Engineer: The target is the MaoC family dehydratase N-terminal domain-containing protein from Bradyrhizobium: MEELRKIDKTFIGRKRSSTSIKVEASQLRMFLTSTGEDGPIFRDLEVARAAGFRGIPIPATYLFCLHLLSAKEPYDFYRGIGIEVGRLLHGEQSFVYHGPVCVGDVLSFEAKISDVVDKKEGAMTLVTQHVYVENQEKQHVADMIVNTVVLNSIVEGAIA

The starting design is a 64-residue minibinder: MRLEPYDVFIYIAYPPSLGAVEEMIEQAKRAHKPDESEREEIEIDGKPHVKITLRMTGYYLVPN

Structure prediction before any mutation:
């Protein structure tokens, strides 16, 4: 029976480096165009304000993209805890908005590993991250809870 | 490739209006194209939210 390489559970509580990003209208428009989104609420300030937003709101799941864009090397964190990027799968995701996020906001992201759970008799590990999001006024505007599935590899050279 | 189901949950406090929240949710459905979706109204810390569940099928198993 071969031994599986598993993620170290002592990584629970490990924080990622804090990052920040300004929500840019031009960057959002490129995302909207690439996804075929035509909704005027995400493009037109007057439409957004008529709907009652203080500015152009972001699409609900765009926050995940903003977190990735905020880091120069977003996958370095995964490699640093022993995860090969080619073995990552998306799992469950939660986006919690406590208030709107709009174009022009500056968001800061603080992320940590909140759980590490082995599944399928150690063939898989579920890594959970909690991402805390503040705006430019230090208001807690959102949380993301991101589950990543890691397919564990066979331990090489266990004798050597 | 092996496909397994997963969910995306979106919780939005009622920012300006329920209709505006619904437009944000409809965009998410168009972008993610879930197999099923559910909507419900809930409270988090006494504050009303719309909860959307997007039921996704499939993720990639990367070959070894």
């Amino acid at each position: 029976m071969e031994e599986l390489r598993k993620i170290d559970k002592t990584f629970i509580g490990r924080k990622r480096s804090s990052t920040s990003i300004k929500v840019e209208a031009s960057q959002l428009r490129m995302f909207l165009t690439s996804t075929g989104e035509d909704g005027p609420i995400f493009r037109d300030l007057e439409v957004a304000r008529a709907a009652g937003f203080r500015g152009i709101p972001i699409p609900a799941t765009y926050l995940f993209c903003l977190h990735l864009l905020s880091a120069k090397e977003p996958y370095d964190f995964y490699r640093g805890i022993g995860i090969e990027v080619g073995r990552l799968l998306h799992g469950e995701q939660s986006f919690v908005y406590h208030g709107p996020v709009c174009v022009g906001d500056v968001l800061s992201f603080e992320a940590k590993i909140s759980d590490v759970v082995d599944k399928k008799e150690g063939a898989m590990t579920l890594v959970t991250q909690h991402v805390y999001v503040e705006n430019q006024e230090k208001q807690h505007v959102a949380d993301m809870i991101v589950n990543t599935v890691v397919l564990n590899s066979i331990v090489e050279g266990a004798i050597a | 490739m092996r496909l397994e189901p997963y969910d995306v949950f979106i919780y939005i406090a009622y920012p300006p209006s329920l209709g505006a929240v619904e437009e944000m949710i409809e965009q998410a459905k168009r972008a993610h194209k879930p197999d099923e979706s559910e909507r419900e109204e809930i409270e988090i810390d006494g504050k009303p939210h719309v909860k959307i569940t997007l039921r996704m099928t499939g993720y990639y198993l990367v070959p070894n």

How does it sit?

Analyst: Its first strand pairs with a target strand, with binder D7, F9, Y11 and A13 making backbone hydrogen bonds to target Q93, F95 and Y97. Its helix lies against target I41, F42 and F53. Every structure and outcome here is predicted, not measured.

Engineer: The first round is M24Y/H49Y. Helix residue M24 rests on target F53 and A60, and H49, in the third strand, grazes target Y97. Is the complex more or less stable?

Analyst: More stable, by prediction, so this becomes the parent. Y24 packs against target F42 and F53, and Y49 hydrogen-bonds to target H98. Either could be responsible.

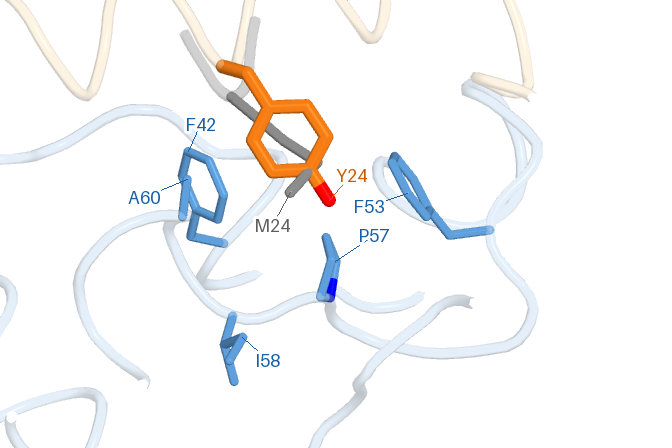
M24Y by target F42, F53 and A60, with the old side chain gray, the new one orange and target residues blue. Throughout, dashed lines are the polar contacts of just the one model drawn; the description keeps to bonds found in a majority of the models.

Engineer: Y59, in the third strand, leans on target L89. Does Y59F lose or gain affinity?

Analyst: Neither, as modelled, and the parent stays. F59 keeps L89 and adds target H90 and V149, so the hydroxyl seems dispensable.

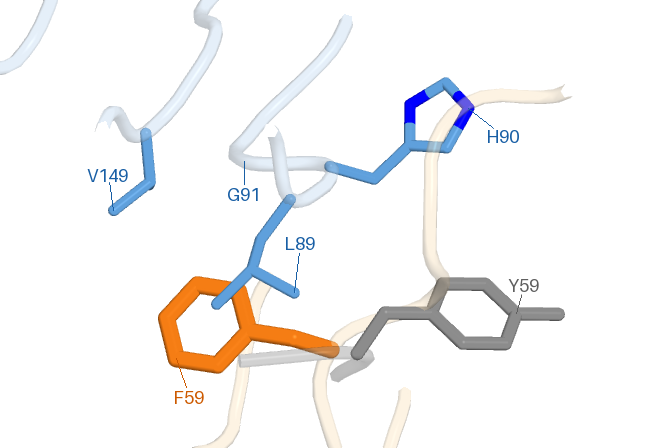
Y59F beside target L89, H90 and V149.

Engineer: On the helix, E23 touches target I41, and Q27 touches target F42 and P59. Does E23R/Q27N improve, impair or maintain binding?

Analyst: It likely impairs it. R23 forms a salt bridge with target E37, and N27 hydrogen-bonds to the same residue. Those contacts don't explain the loss, and we keep the parent.

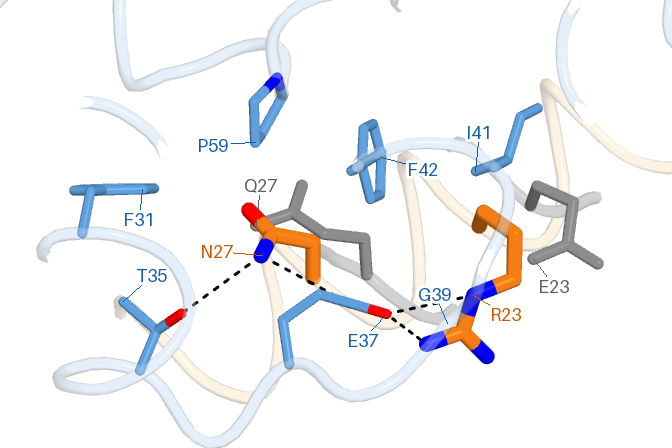
E23R/Q27N near target E37, I41, F42 and P59.

Engineer: Y14 ends up without a steady partner in the first strand, and L61, in the third, brushes target L89 and M124. How stable is the complex with Y14H/L61F?

Analyst: About as stable in the prediction, so neither is kept. H14 only skims target H98, and F61 makes no lasting contact.

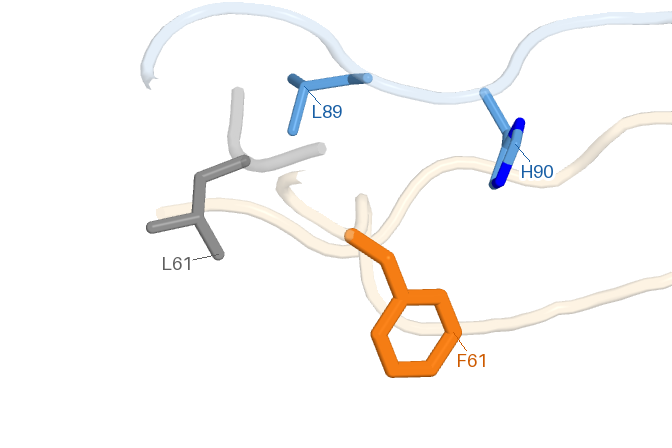
L61F near target L89 and H90, with the old binder overlaid on the new pose.

Engineer: Does Y14S, at that same unengaged position, gain or lose affinity?

Analyst: Predicted affinity holds level, and the parent stands. Serine finds no partner either, suggesting the ring contributes little in this pose.

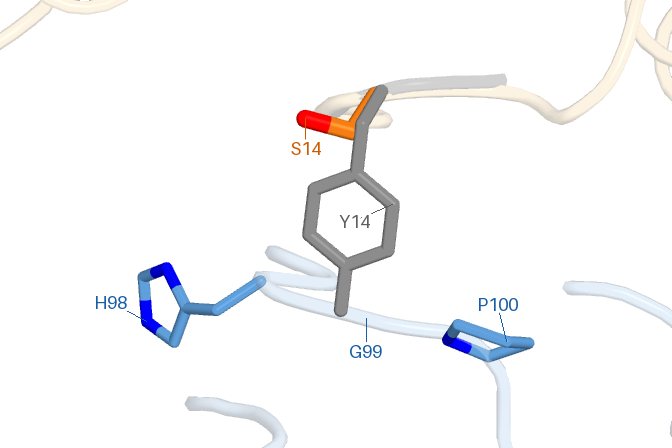
Y14S near target H98, G99 and P100.

Engineer: Y11 pairs through its backbone with target F95 and Y97 and packs on target V96. What does Y11R do to binding?

Analyst: It likely improves it, giving a new parent. The pose shifts: R11 pairs with target Q93 and F95, two residues along, packs on target S94 and forms a salt bridge with target E92. Binder D7 no longer sits near that like-charged E92, Y6 hydrogen-bonds to the backbone of target H90, and I12 meets target A60 and F95. The benefit may come from this whole change of strand register.

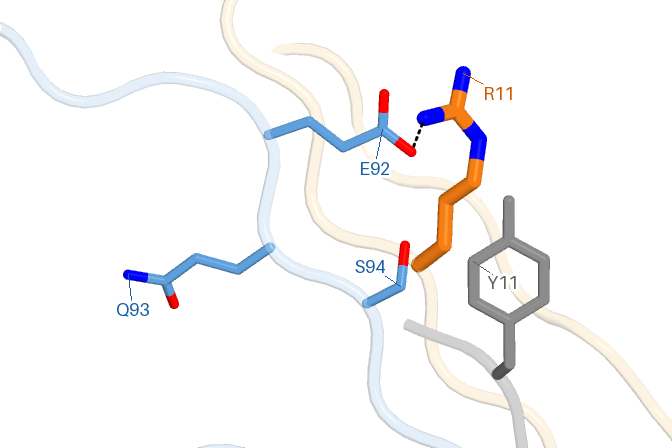
Y11R by target E92, Q93 and S94, with the old binder overlaid on the new pose.

Engineer: Next is R11Y/Y24V. R11 holds target E92, while Y24 contacts target F42, F53 and the backbone of I58. More or less stable?

Analyst: Less stable, as computed, so both are dropped. Y11 returns to the earlier register, putting binder D7 near target E92 again, and V24 hardly reaches target A60. Both the register and the lost helix packing could matter.

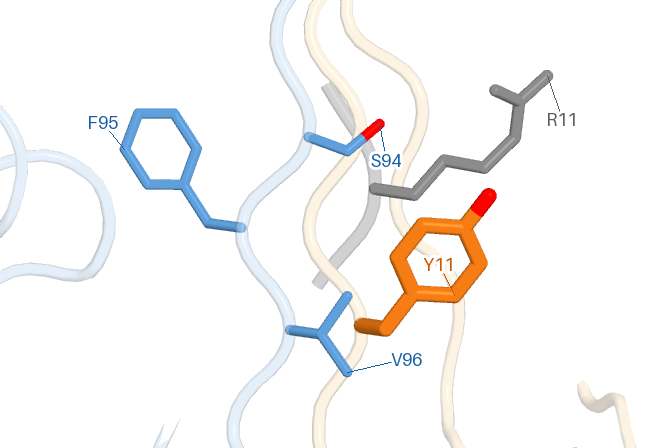
R11Y by target S94, F95 and V96, with the old binder overlaid on the new pose.

Engineer: R11H also replaces the partner of target E92. Is affinity gained or lost?

Analyst: Neither, in the model, and R11 stays. H11 lacks the salt bridge but still pairs with target Q93 and F95 and touches S94. That suggests the register matters more than the charge.

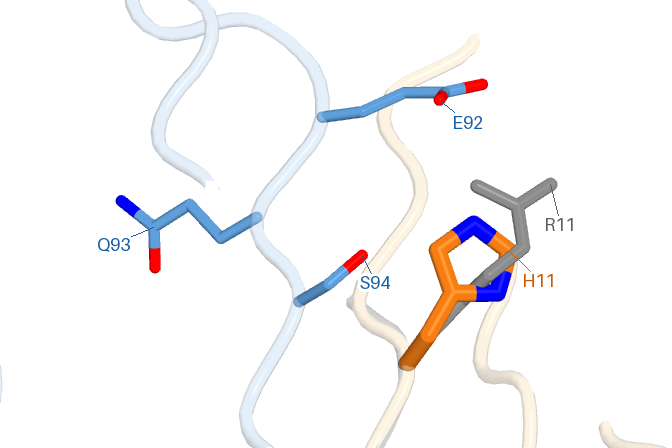
R11H beside target E92, Q93 and S94.

Engineer: Y6, in the first strand, hydrogen-bonds to the backbone of target H90. What is your estimate for Y6H?

Analyst: It likely impairs binding and is set aside. H6 has no steady contact, and binder R11 loses its packing on target E92. Histidine may be too short to reach where tyrosine does.

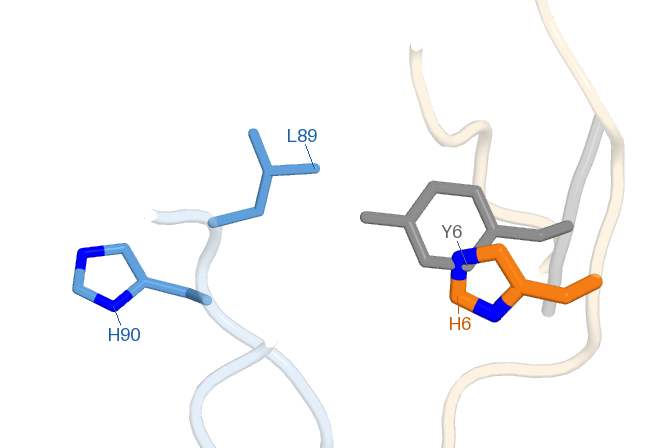
Y6H near target L89 and H90.

Engineer: Y6R/I44L replaces that tyrosine along with I44, which sits in the second strand against target V96. What happens to stability?

Analyst: It is predicted to fall, so the parent remains. L44 keeps V96, but R6 loses the H90 bond and lies near the positive target K120. Position 6 is the likelier cause, though it isn't isolated here.

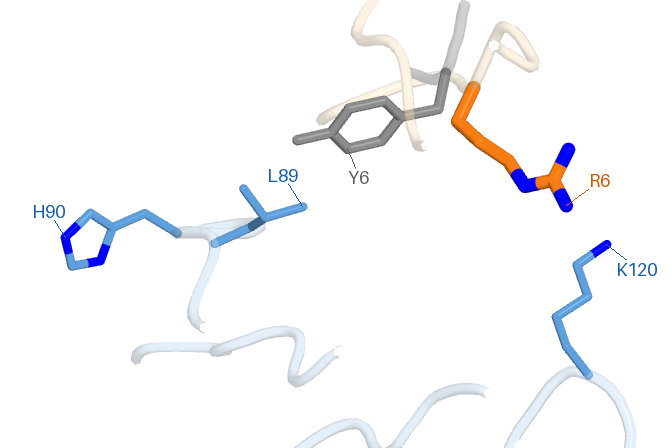
Y6R near target L89, H90 and K120.

Engineer: I10, in the paired strand, lightly touches target T61, Q93 and F95, and I44 rests on target V96. Does I10L/I44F gain or lose affinity?

Analyst: It loses predicted affinity and isn't kept. L10 packs more fully on those three residues, and F44 adds target H98. However, binder I12 and P15 leave target Y97, and binder H32 loses its hydrogen bond to target T61. The new shapes may displace their neighbours.

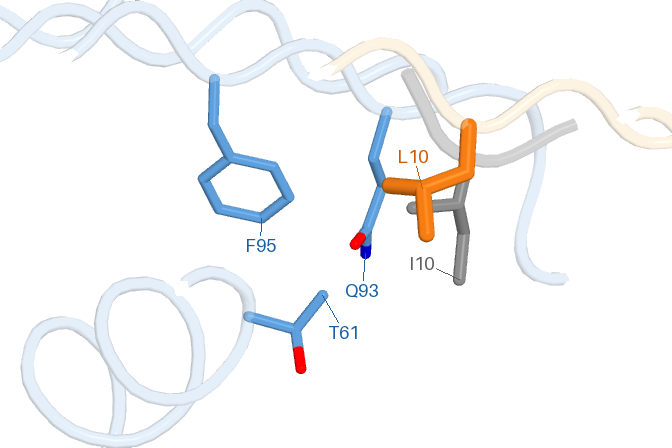
I10L against target T61, Q93 and F95.

Engineer: Y24 packs on target F42 and F53 and bonds to the backbone of target I58. How does Y24M affect binding?

Analyst: It likely improves it, and this is the new parent. M24 gives up the hydrogen bond but keeps both aromatic partners. Binder A20 gains a backbone bond to target A51, and I10 settles on target F95, although some packing near target Y97 and H98 goes. Flexible methionine may seat the helix better while still reaching the rings that valine misses.

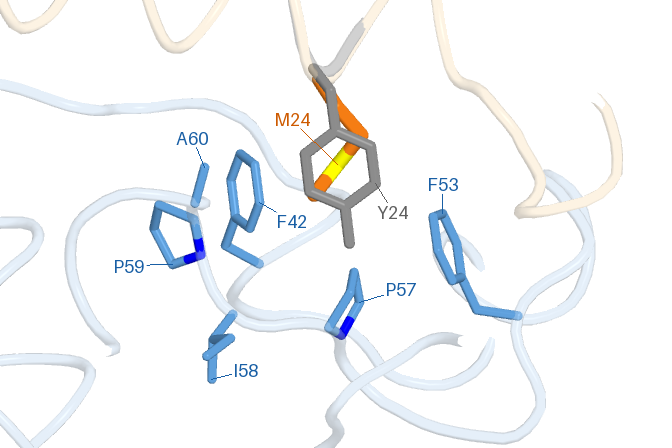
Y24M among target F42, F53 and I58.

Engineer: R11 still bridges to target E92 and pairs with target Q93 and F95. Is the complex more or less stable with R11M?

Analyst: Less stable, by prediction, so arginine stays. Like tyrosine, M11 pairs with target F95 and Y97 and packs on V96. Perhaps these more hydrophobic side chains prefer V96, while arginine and histidine suit the polar surface around S94.

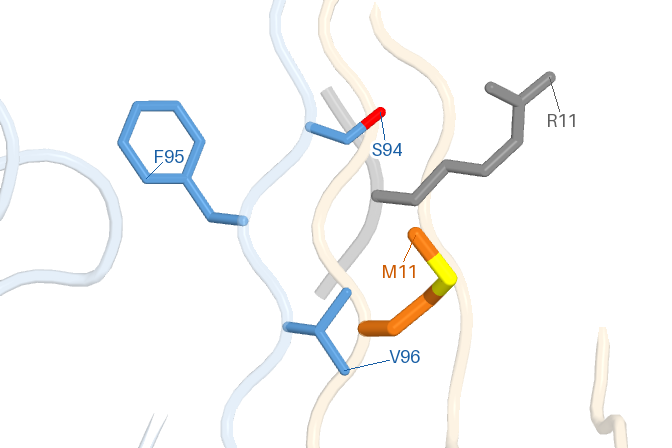
R11M by target S94, F95 and V96, with the old binder overlaid on the new pose.

Engineer: Y6 touches target L89 and bonds to H90, while F9 packs on target E92 and pairs with Q93. Does Y6S/F9D gain or lose affinity?

Analyst: The predicted loss is large, and the parent stands. The pose shifts, S6 only brushes target G91 and E92, and D9 pairs with target Q93 and F95 beside S94. Binder L18 loses target F53, and A20 its bond to target A51. Removing two rings and adding an acid near E92 could all contribute.

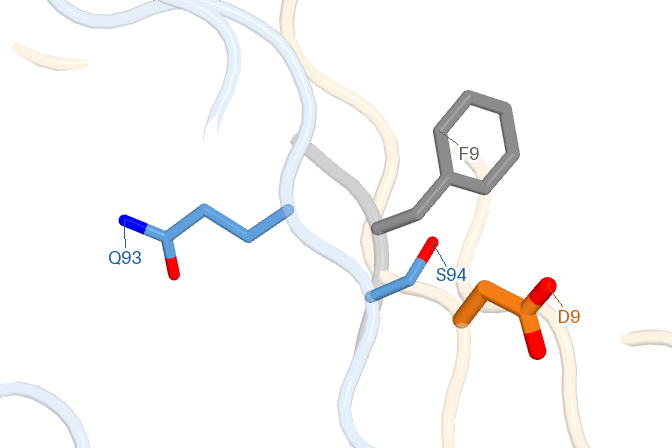
F9D near target Q93 and S94, with the old binder overlaid on the new pose.

Engineer: On the helix, R30 forms a salt bridge with target E37. Does R30Q improve, impair or maintain binding?

Analyst: It likely maintains it, leaving the parent unchanged. Q30 has no steady contact, so the bridge seems to add little, perhaps because water competes for it.

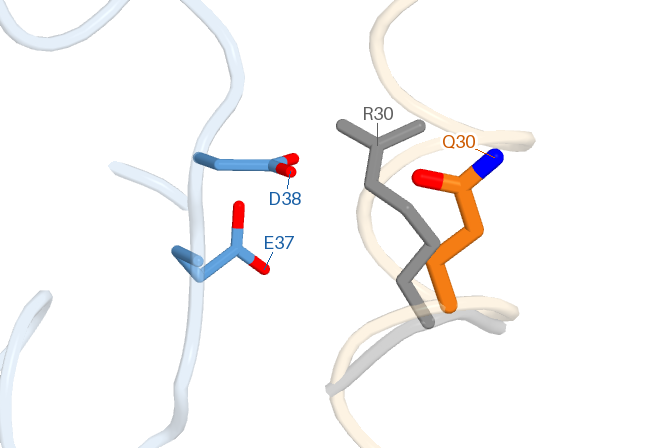
R30Q near target E37 and D38.

Engineer: F9 lies against target E92, and Y14 now touches target Y97. How stable is the complex with F9Y/Y14F?

Analyst: About equally stable, as modelled, so neither is adopted. Y9 keeps the contacts of F9, and F14 meets target A60. Binder I12 and P15 regain target Y97, while I10 loses target T61 and F95, possibly an even trade.

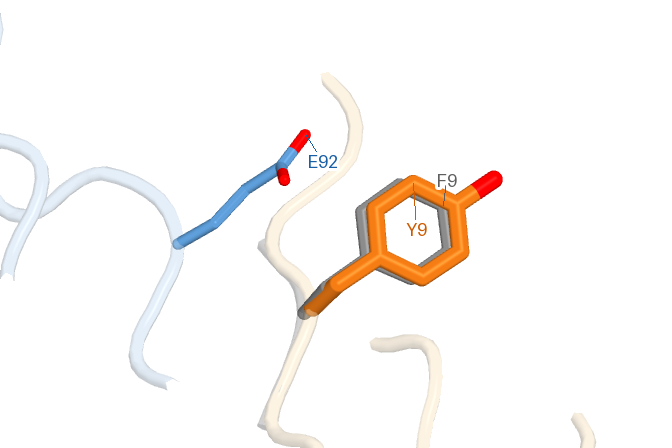
F9Y beside target E92.

Engineer: Which design is best overall?

Analyst: The parent left by Y24M, which differs from the start only by Y11R/H49Y. It is predicted to bind far better, with a confidently modelled interface: MRLEPYDVFIRIAYPPSLGAVEEMIEQAKRAHKPDESEREEIEIDGKPYVKITLRMTGYYLVPN

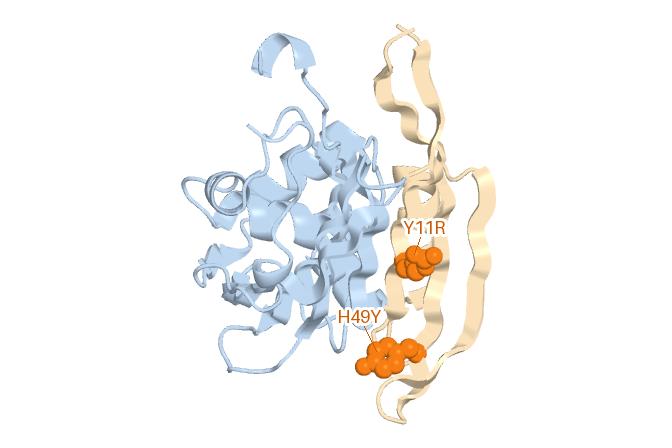
The final complex, with the target pale blue, the binder pale orange and side chains that differ from the start as orange spheres.

Engineer: What does this target want from a binder?

Analyst: The predictions favor a strand paired with target Q93, F95 and Y97, in the register that places binder position 11 beside target E92 and S94. Arginine or histidine holds that register, while tyrosine and methionine don't. They also favor tyrosine at 6 for the backbone of target H90, and methionine at 24 against target F42 and F53. An aromatic at 9 and tyrosine at 49, bonded to target H98, belong to the best design, though neither is tested alone. Binder positions 14, 30 and 59 tolerate the substitutions tried.

The models argue against replacing Y6, especially together with an acid at 9, and against the combinations E23R/Q27N and I10L/I44F. Extra contacts alone don't reliably raise predicted affinity here.